Side-chain substitutions in a minibinder against a hydrogenase maturation protease

An isoleucine on a helix of the target, flanked in sequence by a glutamine and a glutamate, offers a binder a nonpolar knob with polar groups on either side. The target is a hydrogenase maturation protease from Flavobacteriales, and a 93-residue minibinder meets it with two helices. All structures here are computer models, and every effect on binding is predicted from their interfaces rather than measured.

Target sequence: MKGSGSDILIIGIGNSGRADDGLGWAFVDRIRESLPDRVDYAYNYQLQIEDAELISHYSRVYFVDAHIMEWDEGFTLDPCTPKANQGFTTHELEPGAVLYLAETLYHKKPEAFILGITGLNFELKTGLSEGAEQNLARALNYFNENVLNLIT

Starting binder sequence: NEALDKILKELATETEIAEDATMSVQRILKDLEDELENETSDDTKEDLEKKISVVEEFISWLYGVQGSLLKEKIATEKEKADVAAGLGSSSNN

In silico complex, binder last:
Amino acid sequence: MKGSGSDILIIGIGNSGRADDGLGWAFVDRIRESLPDRVDYAYNYQLQIEDAELISHYSRVYFVDAHIMEWDEGFTLDPCTPKANQGFTTHELEPGAVLYLAETLYHKKPEAFILGITGLNFELKTGLSEGAEQNLARALNYFNENVLNLIT
Amino acid sequence: NEALDKILKELATETEIAEDATMSVQRILKDLEDELENETSDDTKEDLEKKISVVEEFISWLYGVQGSLLKEKIATEKEKADVAAGLGSSSNN
């Protein structure tokens, strides 16, 4: 997965068959059109243990996922901290657990962030709601402005 | 109906992912155990033993995930069969 000398990985997480749960994948699809080849991208339905090895090759990682919380801007970007055992609660592996596994299994501690984008509709259908599209656009604009500052 | 079929397809995808993840993690565990067997440094052995413990806990969780997915599949198949047999007769009970 590591290929072009990139130090940054952006991982889109979600299920595009569940309306706005496709926001993470949509983010990756759109952001890669505007960023240079210095950034690597991944698409995940769910995070897995292999993602701990994957992220261990990067200095900086962004986990992008839909969220039901409504923020003023329609998204938030927060630091991701390692979380032993707390990411093992159901049948989903959370970003904090992946980061913990990278640290424990591979002795690597990428600087990691969670980009949550507010979704409004999670029904079994393809396509983002109008509100989710607006939130996605705001998240994309923010990310372009801030990622460019970090890679220049 | 169409919604139940989509749920079953999702469950099949999730089950395949969980099964593949379990096999991958079992391979990681085997490699760590082989590495430990051949290691002579006490510090490195201690590190390997911690990794093995974490991986074993993760495997246990993955089996729990597989069990949970099987329960969801059985419940969804029963709902689909009930709908087909009763043309919606189970919808408010």
């Amino acid at each position: 997965m590591k290929g072009s000398g990139s130090d940054i990985l952006i991982i889109g997480i979600g299920n595009s068959g569940r309306a706005d749960d496709g926001l993470g994948w949509a983010f990756v699809d759109r952001i890669r059109e505007s960023l240079p080849d210095r950034v690597d991208y991944a698409y995940n339905y769910q995070l897995q243990i292999e993602d701990a090895e994957l992220i261990s090759h990067y200095s900086r990682v962004y986990f992008v996922d839909a969220h039901i919380m409504e923020w003023d801007e329609g998204f938030t970007l927060d630091p991701c901290t390692p979380k032993a055992n707390q990411g093992f609660t159901t049948h989903e592996l959370e970003p904090g657990a992946v980061l913990y596994l990278a640290e424990t299994l591979y002795h690597k501690k990428p600087e990691a962030f969670i980009l949550g984008i507010t979704g409004l509709n999670f029904e079994l259908k393809t396509g983002l709601s109008e509100g989710a599209e607006q939130n996605l656009a705001r998240a994309l604009n923010y990310f372009n402005e801030n990622v460019l500052n970090l890679i220049t | 109906n169409e919604a139940l079929d989509k749920i079953l397809k999702e469950l099949a995808t999730e089950t395949e992912i969980a099964e593949d993840a379990t096999m991958s993690v079992q391979r990681i565990l085997k490699d760590l155990e082989d590495e430990l067997e051949n290691e002579t440094s006490d510090d490195t052995k201690e590190d390997l033993e911690k990794k093995i413990s974490v991986v074993e806990e993760f495997i246990s969780w993955l089996y729990g995930v597989q069990g949970s997915l099987l329960k969801e599949k059985i419940a969804t198949e029963k709902e689909k069969a009930d709908v087909a047999a009763g043309l919606g007769s189970s919808s408010n009970n």

Each design makes one substitution in the parent, the highest-ranking binder so far, which at first is the starting sequence.

1. Asp47→Glu lengthens an acidic side chain on binder helix 2 that hydrogen-bonds to His107, in a target loop. The design is predicted to bind far worse than the parent. It has no reliable pose, so its contacts are unknown, although the extra methylene may carry the carboxylate past the histidine.

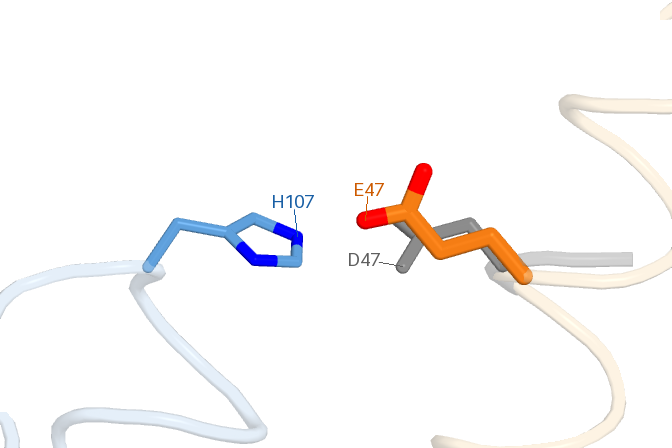
Asp47→Glu is overlaid on the parent's pose near target His107, with the old side chain gray, the new one orange and target residues blue. Only one of the repeated predictions is pictured each time, with dashes for its possible hydrogen bonds; the text goes by what most predictions agree on, which may be fewer bonds.

2. Val65→His puts an imidazole on helix 2 where valine rests against target His91. A large predicted loss follows. The binder cannot be placed with confidence; possibly the larger, more polar ring fits poorly against the loop bearing His91.

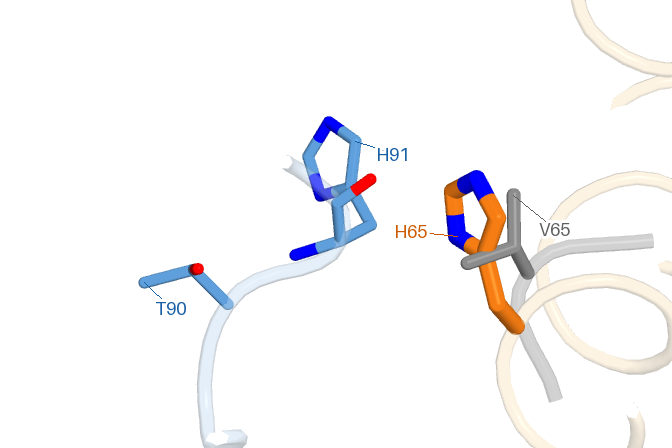
Val65→His is shown with target Thr90 and His91.

3. Lys51→His replaces a helix 2 lysine that lies against target Leu105 and His107. This design ranks far lower than the parent. Its pose is uncertain, but a short, rigid ring may be unable to follow the surface as a flexible chain does.

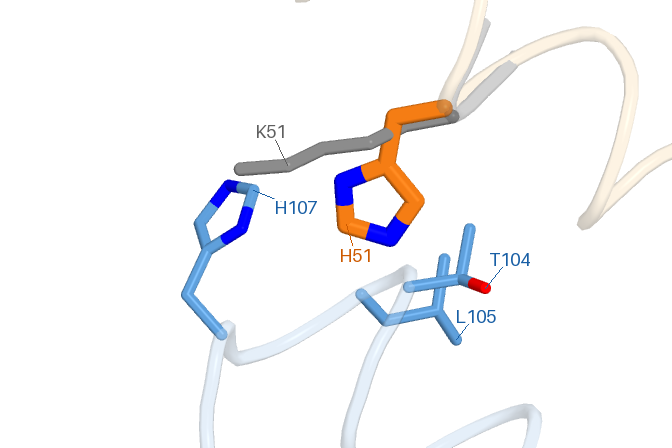
Lys51→His is laid onto the parent's pose beside target Thr104, Leu105 and His107.

4. Phe58→Lys exchanges an aromatic ring on helix 2, nestled among target Ile49, Phe88 and Leu93, for a charged chain. The substitution is predicted to diminish binding greatly. No dependable complex emerges. A likely reason is the loss of the ring's packing, together with the cost of burying a charge among hydrophobic groups.

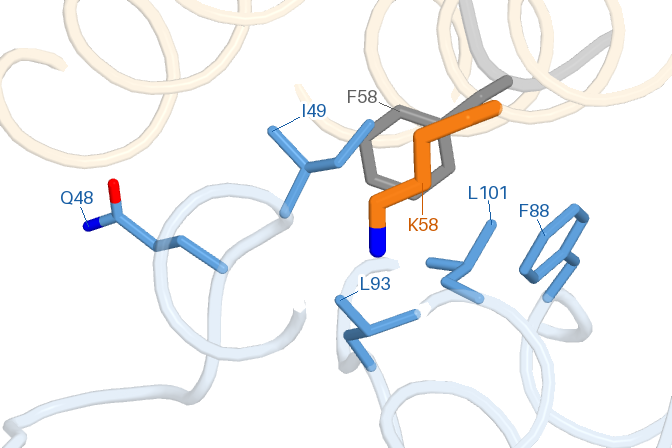
Phe58→Lys is superimposed on the parent's pose among target Gln48, Ile49, Phe88, Leu93 and Leu101.

5. Trp61→Val alters a helix 2 residue that lies along the target loop, touching Phe88, Thr90, His91, Glu92 and Leu93 and hydrogen-bonding to the backbone of Phe88 and Thr90. The design is predicted to bind much worse. Its placement is unresolved, but valine has neither the breadth of an indole nor its hydrogen-bond donor, and either deficit could matter.

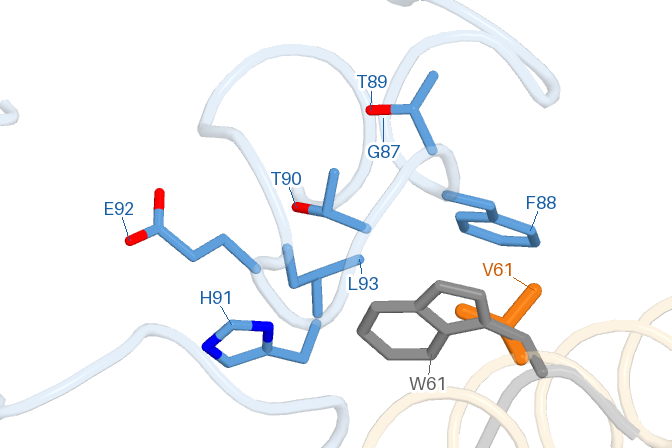
Trp61→Val is overlaid on the parent's pose along target residues Gly87 to Leu93.

6. Val54→Ile adds one carbon to a helix 2 side chain in contact with target Thr104. The predicted loss is large. The model gives no trustworthy contacts, though such sensitivity to a conservative substitution suggests little spare room against this target helix.

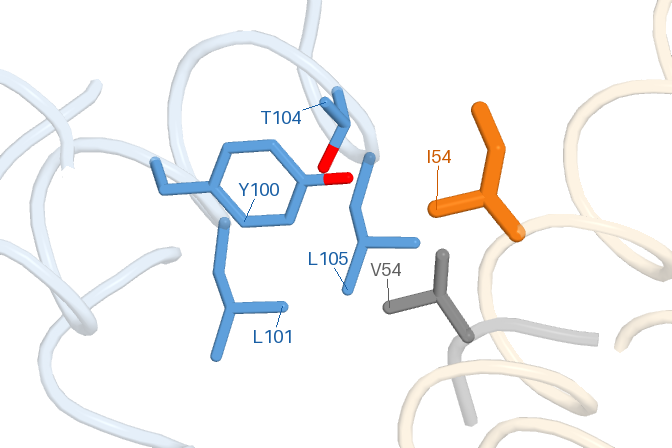
Val54→Ile is shown with target Tyr100, Leu101, Thr104 and Leu105.

7. Glu10→Ile places a hydrocarbon on helix 1 where glutamate hydrogen-bonds to target Asn15 and forms a salt bridge with Arg18. The substitution is predicted to be deleterious, though less severely than the preceding ones. The pose is again in doubt. Isoleucine can supply neither polar interaction, which probably accounts for the decline.

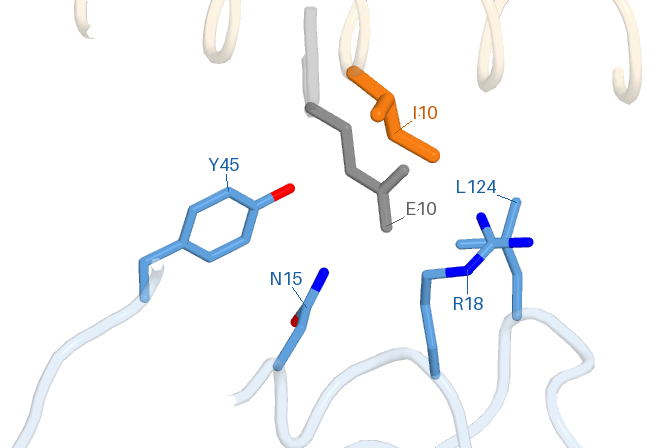
Glu10→Ile appears with target Asn15, Arg18, Tyr45 and Leu124.

8. Trp61→Thr returns to the tryptophan that covers target Phe88 and Thr90 to Leu93, this time introducing a small polar residue. The design ranks far lower. No credible pose is obtained. Since threonine and valine are similar in size and both fare poorly despite differing polarity, the position seems to need the reach and surface of a large ring.

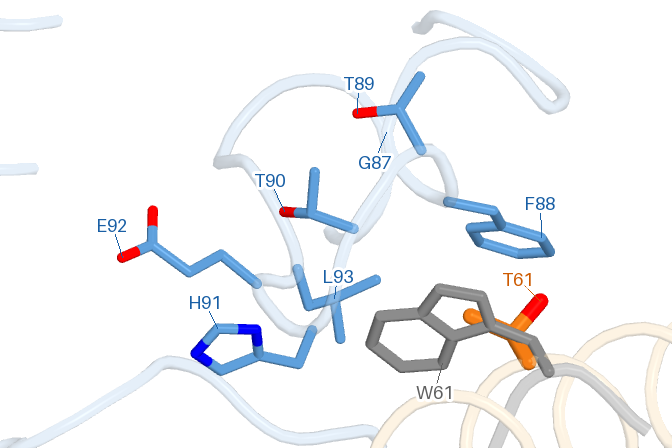
Trp61→Thr is laid onto the parent's pose beside target residues Gly87 to Leu93.

9. Val25→Ala shortens a helix 1 side chain that presses on target Ile49. The design is predicted to bind better and becomes the parent. Alanine only grazes Ile49, while binder Ile28 now comes into contact with it. The smaller residue may let the target isoleucine settle against the next turn of the helix.

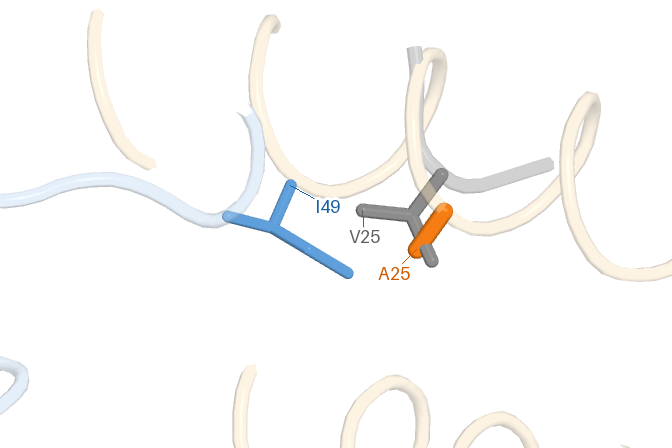
Val25→Ala is shown beside target Ile49.

10. Ile28→Thr, made with Ala25 in place, puts a smaller, hydroxyl-bearing residue at that new helix 1 contact with target Ile49. Binding is predicted to diminish sharply. The complex is too uncertain to inspect, but the result is consistent with Ile49 needing a substantial nonpolar partner here.

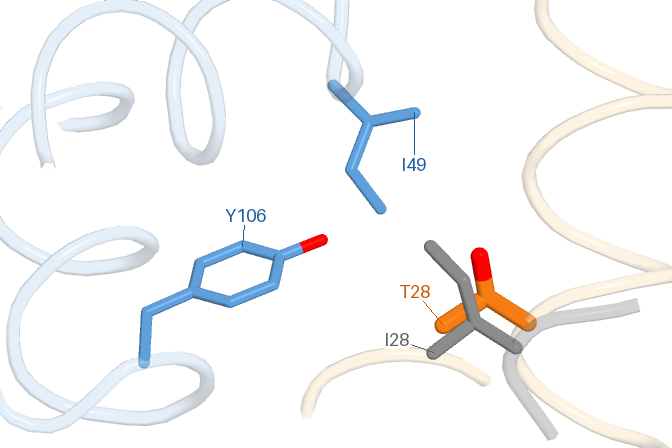
Ile28→Thr appears with target Ile49 and Tyr106.

11. Ala21→Asp introduces a carboxylate on helix 1 where alanine scarcely reaches target Ile49. The result is a large predicted gain, and this design, carrying Asp21 and Ala25, becomes the parent. Asp21 lies against target Gln48 and hydrogen-bonds to the backbone of Ile49. Elsewhere, binder Ile17 gains a backbone hydrogen bond to Gln48 and Ala25 closes on Ile49, while binder Glu14 loses its hydrogen bond to target Tyr45. Aspartate is well suited to accepting a bond from an exposed amide near the start of a helix, and it probably anchors this part of the interface in that way.

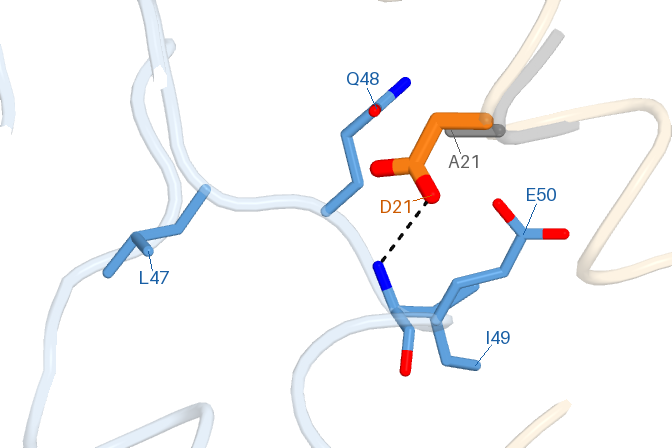
Ala21→Asp is shown with target Leu47, Gln48, Ile49 and Glu50.

12. Asp47→Leu replaces the helix 2 hydrogen-bond partner of target His107 with a nonpolar residue of similar shape. The substitution is predicted to be neutral and is not kept. Leucine rests against His107, and binder Lys51 now hydrogen-bonds to that histidine, which may compensate. The contrast with glutamate suggests that length matters more than charge, although glutamate is tested in an earlier, perhaps less tolerant, parent.

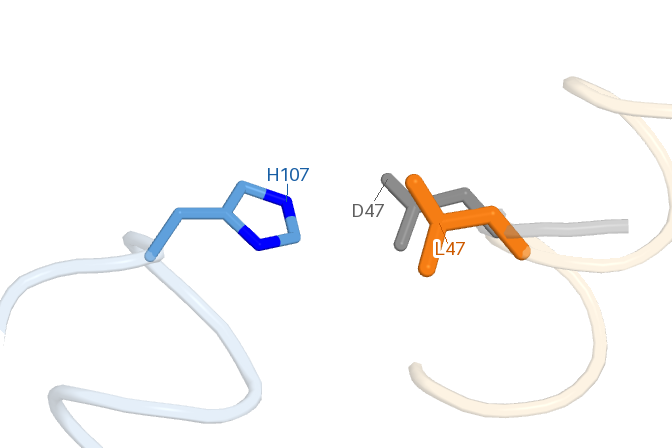
Asp47→Leu is shown next to target His107.

13. Glu14→Lys reverses the charge of a helix 1 residue that leans on target Tyr45. The design ranks about level with the parent, which is retained. Lysine touches the same ring, suggesting that the contact relies on the methylene groups common to both side chains.

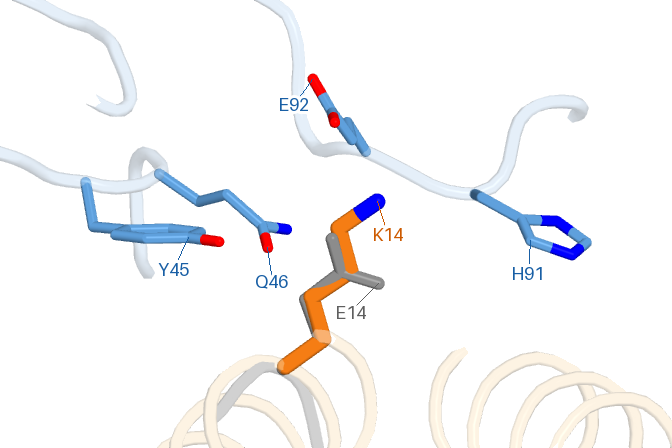
Glu14→Lys appears with target Tyr45, Gln46, His91 and Glu92.

14. Glu14→Gln converts the same acid, lying against target Tyr45, to an amide. Predicted binding is essentially unchanged, and Glu14 stays. Glutamine preserves the tyrosine contact; on helix 2, binder Phe58 regains contact with target Phe88, while binder Leu69 parts from target His91. With negative, positive and neutral residues ranking alike, charge appears unimportant at position 14 in this parent.

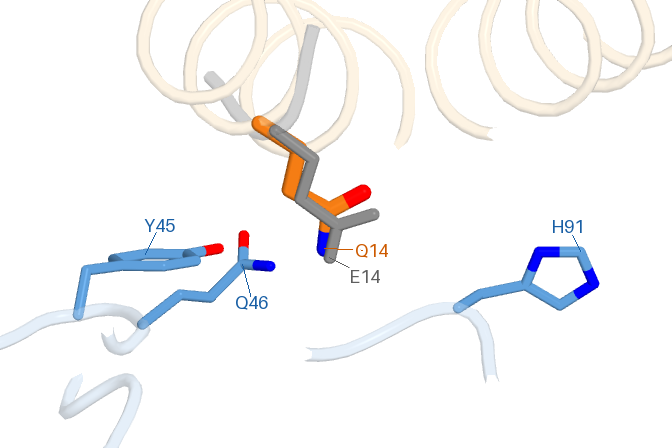
Glu14→Gln is shown with target Tyr45, Gln46 and His91.

15. Lys51→Gln changes a helix 2 residue that, in the current parent, touches target Leu105 and His107 and hydrogen-bonds to the Leu105 backbone. The design is predicted to bind about as well, so the parent stands. Glutamine lies against target Thr104 and Leu105 without that hydrogen bond. A flexible chain may be enough here, which would fit the poor result for histidine, though the two substitutions are made in different parents.

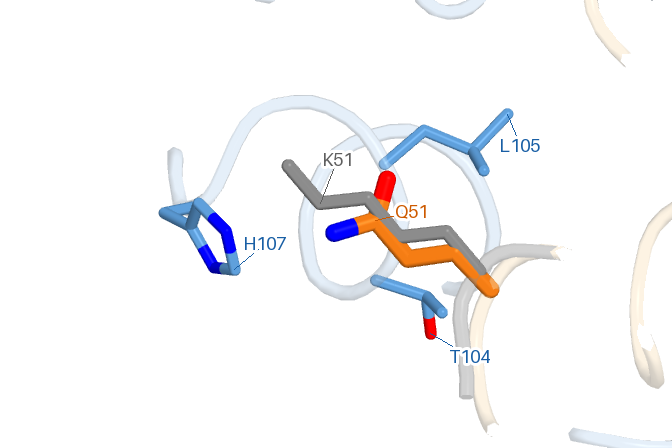
Lys51→Gln appears with target Thr104, Leu105 and His107.

The best of the series is design 11, which carries Ala21→Asp + Val25→Ala. It is predicted to bind far better than the starting binder, and its interface is modelled with confidence.

Final binder sequence: NEALDKILKELATETEIAEDDTMSAQRILKDLEDELENETSDDTKEDLEKKISVVEEFISWLYGVQGSLLKEKIATEKEKADVAAGLGSSSNN

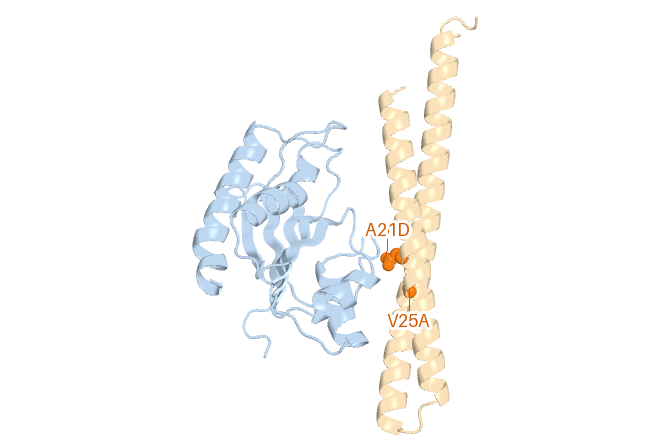
The final complex shows the target in pale blue and the binder in pale orange, with the side chains from Ala21→Asp + Val25→Ala as orange spheres.

On helix 1, the predictions favor a close fit around target Ile49: aspartate at binder position 21 to engage its backbone, a small residue at 25 and a larger hydrophobic one at 28. Polar pairs flank this center in the final model, with binder Ser24 and Arg27 meeting target Glu50, and binder Glu10 meeting target Asn15 and Arg18. Binder Ile17 covers target Tyr45 and Gln48, while position 14 accepts glutamate, lysine or glutamine.

On helix 2, they favor large aromatic residues, with Phe58 against target Ile49, Leu93 and Leu101, and Trp61 against target His91, Glu92 and Leu93. The tryptophan's initial hydrogen bonds are absent from the final model, so its packing may be what counts. Compact valines suit positions 54 and 65. In the final background, position 47 accepts aspartate or leucine, and position 51 lysine or glutamine. The substitutions to avoid, at least in the parents tested, are small residues at 61, lysine at 58, threonine at 28, a nonpolar replacement for Glu10, added bulk at 54 or 65, glutamate at 47 and histidine at 51.